The target is a RidA family protein from an unclassified Streptomyces, and the sequence used here may be just one domain of it. Its binding site is mostly loops, with a few helical residues, and mixes small nonpolar patches with charged and polar side chains.

Target sequence: MSGVRRISTGAPWEEAFGYSRAVELPNGLVLVAGCTSVINGEIAAGDPYEQTVNSFNVAFAALEQLGLGRDDVVRTRMYITHARDVDDVGRAHKELFDSVRPAASMIIVSGFVDPSLVVEVEVEAYREASES

Starting design, a 79-residue minibinder: GETIKMRLIEAYIKYLVENYDEPEEDVIEETFDRFSPSDAYLEDFIEYYGLEDFEEAKEKMYEFIKEVVRRLAREKAAR

This is the structural model for those sequences.
Amino acid sequence: MSGVRRISTGAPWEEAFGYSRAVELPNGLVLVAGCTSVINGEIAAGDPYEQTVNSFNVAFAALEQLGLGRDDVVRTRMYITHARDVDDVGRAHKELFDSVRPAASMIIVSGFVDPSLVVEVEVEAYREASES
Amino acid sequence: GETIKMRLIEAYIKYLVENYDEPEEDVIEETFDRFSPSDAYLEDFIEYYGLEDFEEAKEKMYEFIKEVVRRLAREKAAR
């Protein structure tokens, strides 16, 4: 596929299941794969607020490899396993994105690949065309 | 003492105990129901305790969860 740029972090899941951490399309749309609370290759235990911040930081690290950052995010999705955590997760999202205001969803799901994880996030970003 | 996975179970229990007013038995059952379907966690218990199968691992996991829940609940009440 000409013009698609793919980012890999070397994480075992990427190889095992055949996916990229992020892809950038020729039109400037960037899709970041689901991120969870993983620091230095290990799950970082934490409450839902902490896991949300950690998960978005994994997404930001992927965007940084493309020369993008939080200000380029246009869509977020937050998947949570417990309805009672909505306010803590929402608070983390507001602190991270209040200056950006991406289109956002929060969705309750039954679980993630590791039962200690209570939050997973997805991010989409957009590279604006250079001004001429 | 504890494996990484055991510490992750303990962190999950701590989150429940610190943030919700649930009876200890409900915390124990909720945690067991969440972690016992995970082969990776059961394999961790098998290796750590030298167990024979997943049924023994589930029994050990349940006892571990009970011990941690009771300990953390006592620590919270003492504050």

At the start, the binder's first helix lays Leu8, Tyr12 and Tyr15 across the site. Binder Tyr20, Glu22 and Glu30 gather around target Arg84, while binder Arg34, Phe35, Ser38 and Tyr41 surround target Pro115. All structures and binding effects described here, however plausible, are computed predictions rather than measurements.

## Design 1: N19H, D39E

Due to N19H and D39E, the predicted interaction is reinforced. Neither binder position holds a lasting contact with the target before or after, so the contacts do not explain the gain. Both mutations enter the working design.

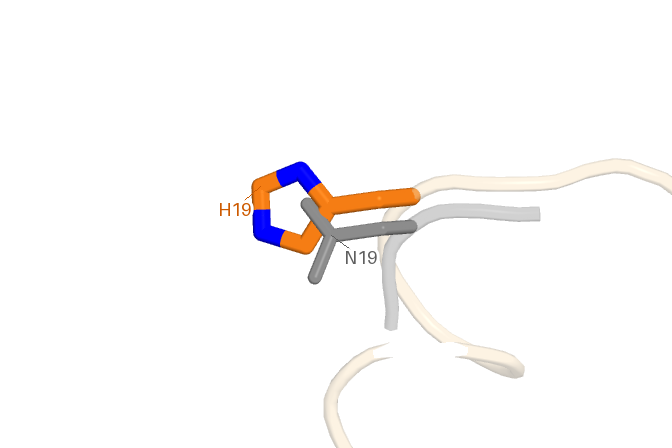
N19H has no target residue near enough to draw; in these close-ups the old side chain is gray, the new one orange and target residues blue. Throughout, dashed lines are the polar contacts of just the one model drawn; the text goes by what most predictions agree on, which may be fewer bonds.

## Design 2: P37R, Y41R

The P37R/Y41R variant is predicted to bind the target worse. Binder Tyr41, in the third helix, hydrogen-bonds to target Asp114 and rests against both it and Pro115. Arginine forms a salt bridge with Asp114 and still meets Pro115, but may cover this patch less well than a ring. Position 37 stays off the target, though losing proline could loosen its loop. Both mutations are dropped.

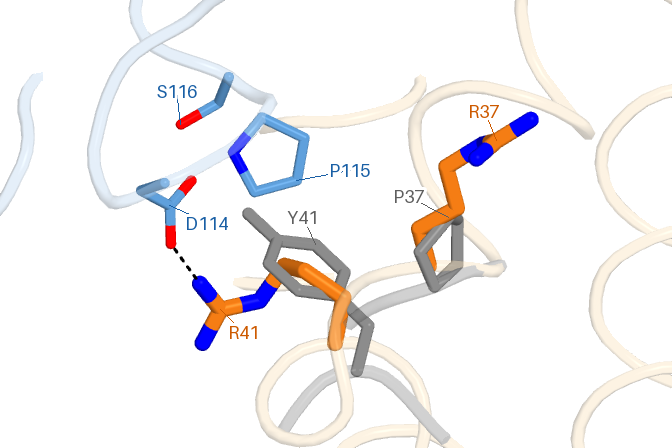
Y41R and P37R with target Asp114, Pro115 and Ser116.

## Design 3: Y12Q, Y15F

Under Y12Q and Y15F, modelled binding is much worse, and the variant cannot be placed reliably on the target. In the working design, binder Tyr12 leans on target Val118, while binder Tyr15 lies against target Asp47 and Pro48 and hydrogen-bonds to Asp88. The pair removes one ring and the other's hydroxyl, and either loss could matter. Neither mutation is kept.

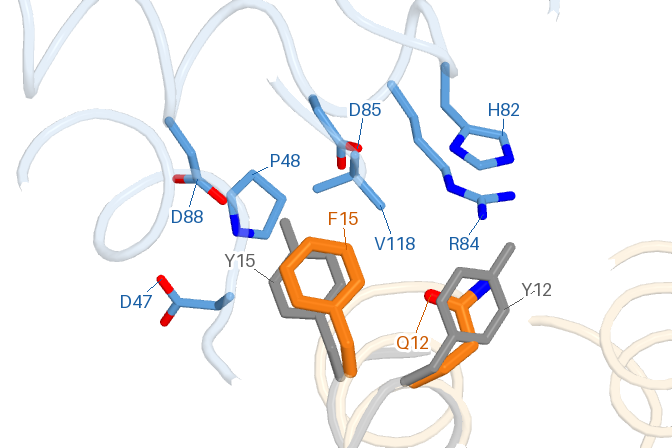
Y15F and Y12Q overlaid on the working design's pose, with target Asp47, Pro48, His82, Asp88 and Val118.

## Design 4: I4P, F35H

The I4P/F35H variant's affinity is estimated to be far lower than that of the working design. Binder Phe35, in the second helix, sits against target Pro115 and Ser116. The more polar histidine keeps Pro115 and hydrogen-bonds to Ser116. Position 4 makes no lasting contact, but proline may distort the first helix, which would fit binder Leu8 losing target Ala45 and binder Tyr12 losing target Val118. Both are rejected.

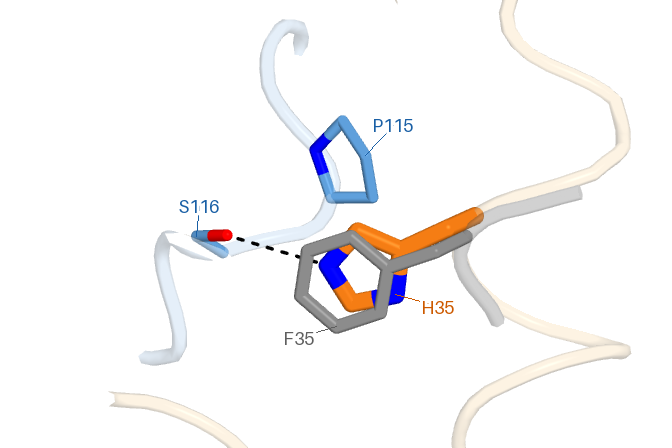
F35H with target Pro115 and Ser116.

## Design 5: L16V, R34Q, F35L, Y41F

After L16V, R34Q, F35L and Y41F, the computed affinity is much lower, with no dependable binding arrangement. Binder Leu16 only grazes target Arg84, but the other replaced residues all meet target Pro115. Binder Arg34 hydrogen-bonds to target Thr81 and to the backbone of Pro115 and Leu117, a span that glutamine probably cannot cover. The binder also loses the Phe35 ring and the Tyr41 hydroxyl, so no single cause stands out. The working design is unchanged.

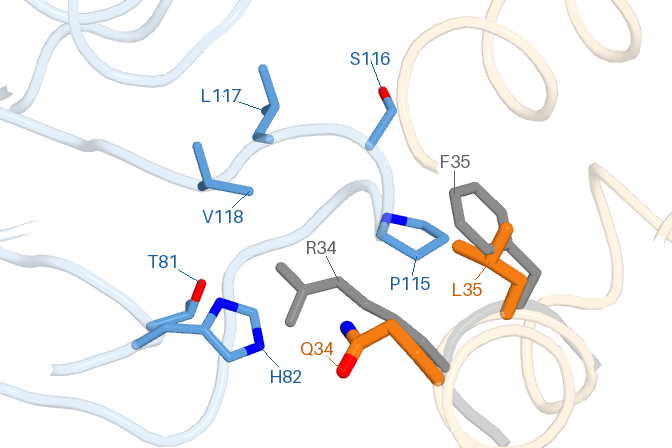
R34Q and F35L overlaid on the working design's pose, with target Thr81, His82, Pro115, Ser116 and Leu117.

## Design 6: Y20D, E30S

Y20D and E30S are expected to weaken binding greatly, and the model leaves the binder's position uncertain. In the working design, the binder's loop residue Tyr20 lies along target Arg84 and hydrogen-bonds to its backbone and to Asp85. Binder Glu30 forms a salt bridge with target Arg84 and a hydrogen bond with His82. Both replacements are probably too short for these roles, and aspartate brings negative charge toward target Asp85. Neither is carried forward.

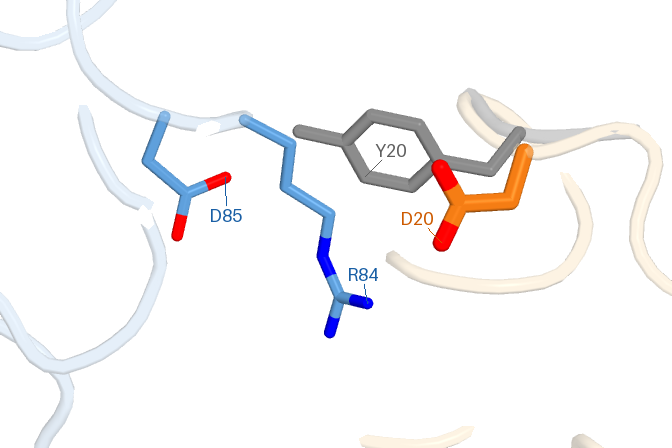
Y20D overlaid on the working design's pose, with target Arg84 and Asp85.

## Design 7: E2M, I4K

Due to E2M and I4K, the modelled interaction is strengthened. Binder Ile4, early in the first helix, has no regular partner on the target, whereas lysine reaches target Glu42 and forms a salt bridge. That is the likeliest source of the gain, although E2M, which stays off the target, may contribute. Both join the working design.

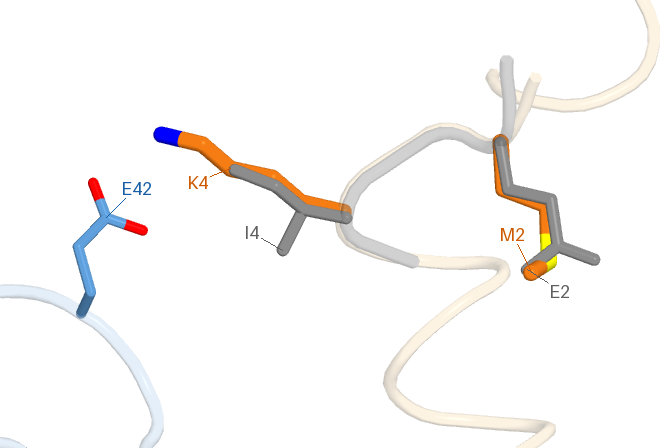
I4K and E2M with target Glu42.

## Design 8: Y12M, L16W

The Y12M/L16W variant is predicted to bind far worse. Binder Tyr12 here hydrogen-bonds to target His82 as well as leaning on Val118. Methionine gives up both and settles against target Ser116. Despite its bulk, binder Trp16 only brushes target His82 and Arg84. This suggests that position 12 needs a ring with a polar tip, though the tryptophan may also crowd its neighbours. Both are discarded.

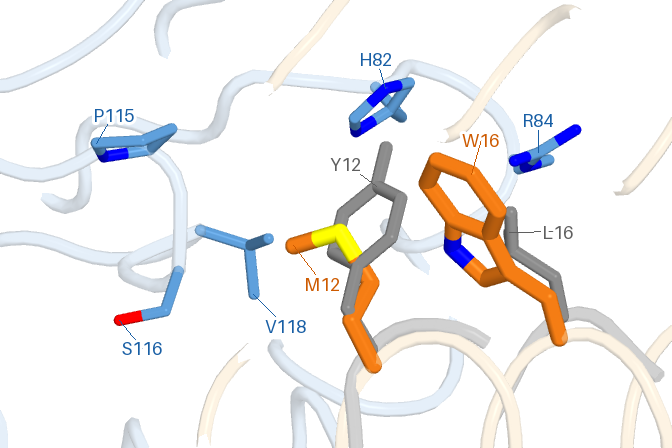
Y12M and L16W with target His82, Arg84, Ser116 and Val118.

## Design 9: L8W, Y15N

Under L8W and Y15N, predicted binding is worse. Binder Trp8 keeps leucine's contacts with target Ile43, Ala45 and Ser116 and adds a hydrogen bond to the Ile43 backbone. Binder Asn15 still meets target Asp47 and Pro48, presumably with less surface than tyrosine. Binder Arg34 loses its hydrogen bond to target Thr81, hinting at a small disturbance of the fit. The working design stays as it is.

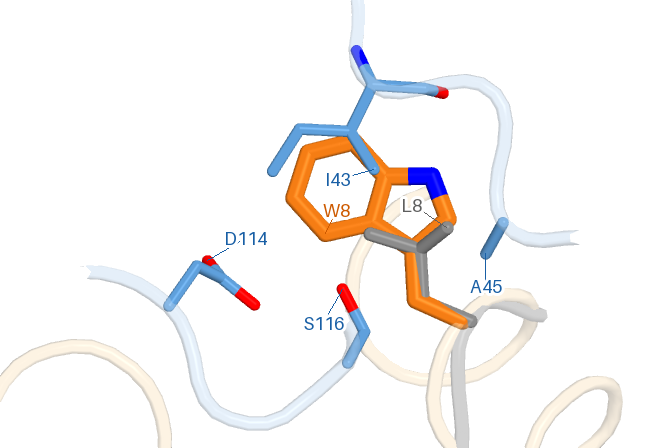
L8W with target Ile43, Ala45, Asp114 and Ser116.

## Design 10: A11V, Y12R, Y20Q, F35W

With A11V, Y12R, Y20Q and F35W, affinity is estimated to be far below that of the working design, and no trustworthy complex emerges. Binder Ala11 sits against target Ala45, where valine may not fit. The other mutations remove the binder's rings beside target Val118 and Arg84 and enlarge the one beside Pro115. Their effects cannot be separated, and none is kept.

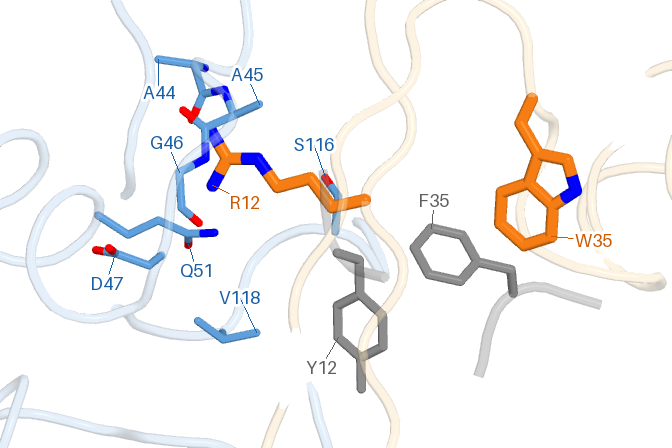
F35W and Y12R overlaid on the working design's pose, with target Ala45, Asp47, Ser116 and Val118.

## Design 11: Y20F, R34N

After Y20F and R34N, the predicted affinity is lower. Binder Phe20 still lies along target Arg84 but, lacking a hydroxyl, loses tyrosine's hydrogen bonds to that residue's backbone and to Asp85. Binder Asn34 retains the bond to the target's Pro115 backbone but no longer reaches Thr81 or Leu117. Thinner hydrogen bonding at both positions plausibly explains the decline, and both mutations are dropped.

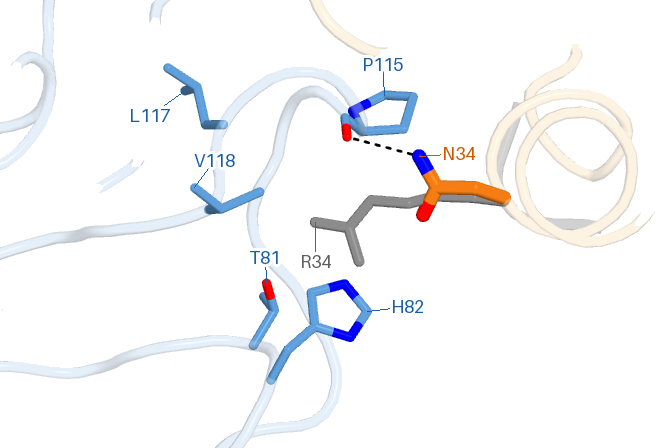
R34N with target Thr81, His82, Pro115, Leu117 and Val118.

## Design 12: Y12F, R34Q

Y12F and R34Q are expected to weaken binding sharply, leaving the binder without a reliable placement. Phenylalanine lacks the hydroxyl that links binder Tyr12 to target His82. Glutamine lacks the reach and the guanidinium group that let binder Arg34 tie target Thr81 to the loop around Pro115. Weakening these neighbouring polar anchors together may be what costs so much. Neither mutation is retained.

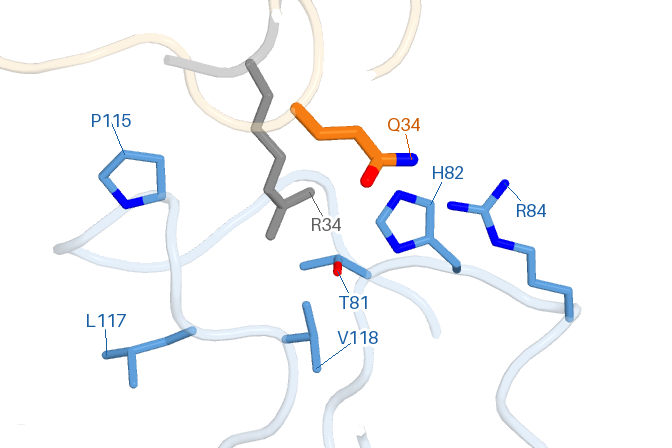
R34Q overlaid on the working design's pose, with target Thr81, His82, Pro115 and Leu117.

## Design 13: M2E, K4I, L8N, H19Y

Due to M2E, K4I, L8N and H19Y, the computed interaction is undermined. The first two reverse design 7, so binder Ile4 touches target Glu42 without a salt bridge. Binder Asn8 keeps target Ala45 and Ser116 but loses Ile43, a more natural partner for leucine. Binder Tyr19 only skims target Asp47 and Asp88, much as histidine skims Asp88. The losses at positions 4 and 8 are the likelier causes, and the set is rejected.

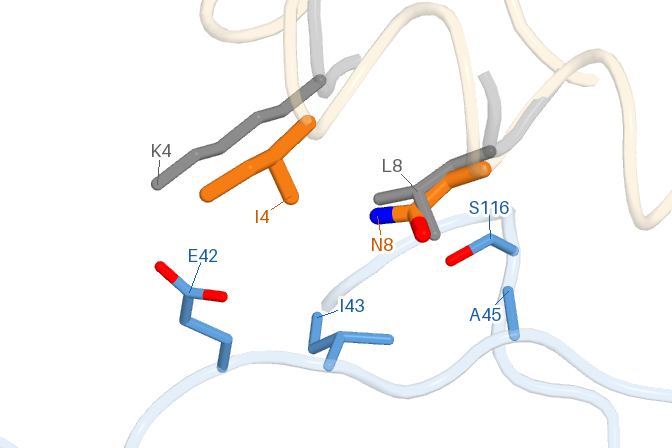
L8N and K4I with target Glu42, Ile43, Ala45 and Ser116.

## Design 14: R34K, F35Y, S38N, Y41N

The R34K/F35Y/S38N/Y41N variant is modelled to bind much worse. Binder Lys34 touches target Pro115 but makes none of arginine's hydrogen bonds, suggesting that charge alone is not enough. Binder Asn38 and Asn41 lose hold of the target, while binder Tyr35 gains hydrogen bonds to target Asp114 and the Ser116 backbone. The whole binder shifts, its Leu8 moving toward target Asp114 and its Tyr12 toward Pro115. None of the mutations is adopted.

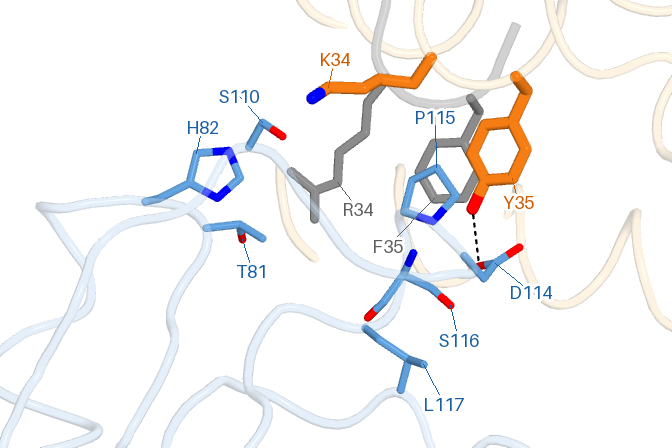
R34K and F35Y with target Thr81, Asp114, Pro115, Ser116 and Leu117.

## Design 15: H19R, E25D

Under H19R and E25D, predicted binding is essentially unaffected. Arginine turns binder His19's glancing contact with target Asp88 into a salt bridge, and position 25 stays off the target. A charge pair at the edge of the site may barely repay the cost of displacing water and ordering a long side chain. The working design keeps His19 and Glu25.

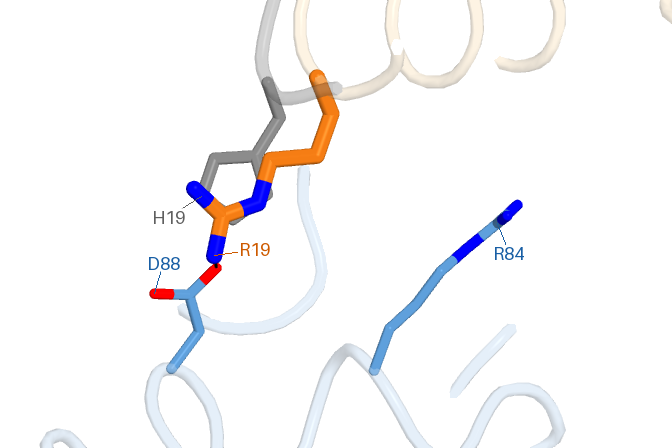
H19R with target Arg84 and Asp88.

## Design 16: K4Q, Y20E

The K4Q/Y20E variant's affinity is estimated to be lower than that of the working design. Binder Gln4 gives up the salt bridge and only grazes target Glu42 and Ile43. Binder Glu20 still lies along target Arg84, but loses tyrosine's hydrogen bonds and puts its charge close to Asp85, where repulsion is likely. Both are set aside.

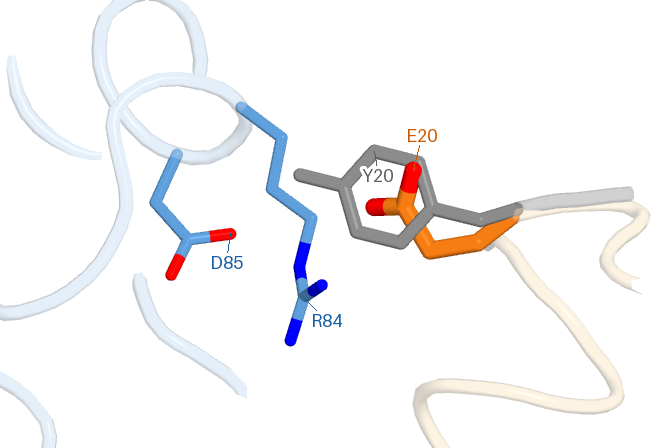
Y20E with target Arg84 and Asp85.

## Design 17: R7K, L16V, E22Y, Y48K

After R7K, L16V, E22Y and Y48K, the predicted affinity is higher. Binder Glu22 has no lasting target contact in the working design, whereas tyrosine in this loop rests against target Arg84, whose flat, charged end suits an aromatic partner. Binder Tyr12 and Tyr15 gain hydrogen bonds to target Arg84, and binder His19 gains one to target Asp47, while binder Glu30 loses its salt bridge to Arg84. Binder Val16 only brushes that arginine, as leucine does, and binder positions 7 and 48 stay off the target. E22Y is a plausible driver but is not tested alone. All four mutations are kept.

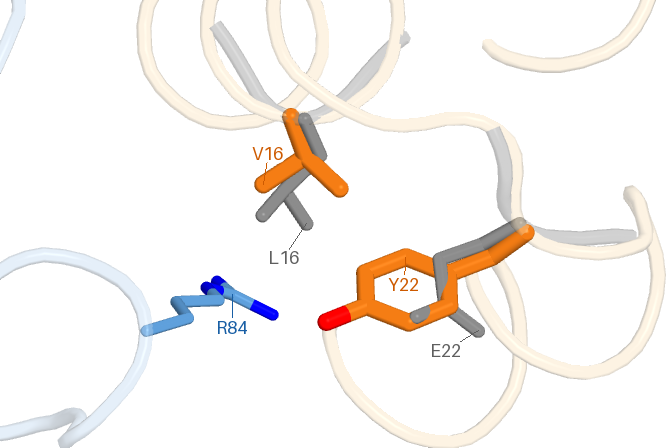
E22Y and L16V with target Arg84.

## The final design

Design 17 is the best overall, carrying E2M, I4K, R7K, L16V, N19H, E22Y, D39E and Y48K. It is predicted to bind far better than the starting design, and its interface is modelled with confidence.

Final sequence: GMTKKMKLIEAYIKYVVEHYDYPEEDVIEETFDRFSPSEAYLEDFIEKYGLEDFEEAKEKMYEFIKEVVRRLAREKAAR

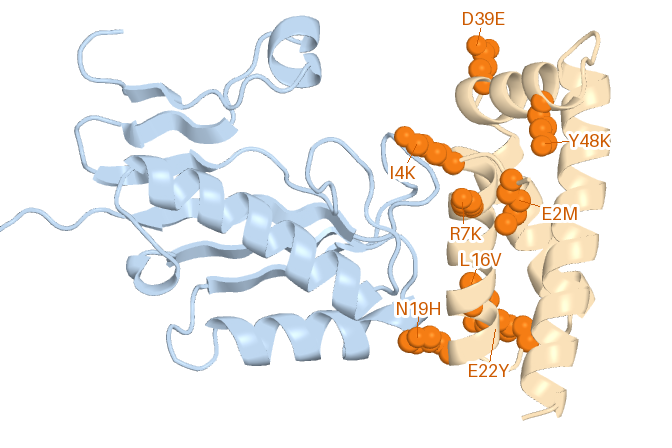
The whole final complex, with the target pale blue, the binder pale orange and side chains that differ from the start as orange spheres.

## What the target wants

Mutations always come in groups here, so preferences at single positions are inferences. The predictions favor tyrosines at binder positions 12, 15, 20 and 22, around target Arg84. Their rings supply packing, and the first three also hydrogen-bond among target His82, Arg84 and Asp85. They also favor arginine at binder position 34, long enough to link target Thr81 and His82 with the backbone of Pro115 and Leu117. Binder Phe35, Ser38 and Tyr41 complete the cover over target Pro115.

Toward the edges, the predictions favor leucine at binder position 8 against target Ile43, and lysine at position 4 opposite target Glu42. Binder His19 suits target Asp47 and Asp88, although the variant with arginine there fares about as well.

They disfavor replacing binder Tyr12, Tyr15, Tyr20, Arg34, Phe35 or Tyr41, even with close relatives, and they argue against an acid at position 20 or a proline at position 4. A new hydrogen bond or salt bridge does not guarantee better predicted binding, particularly when existing contacts are lost along the way.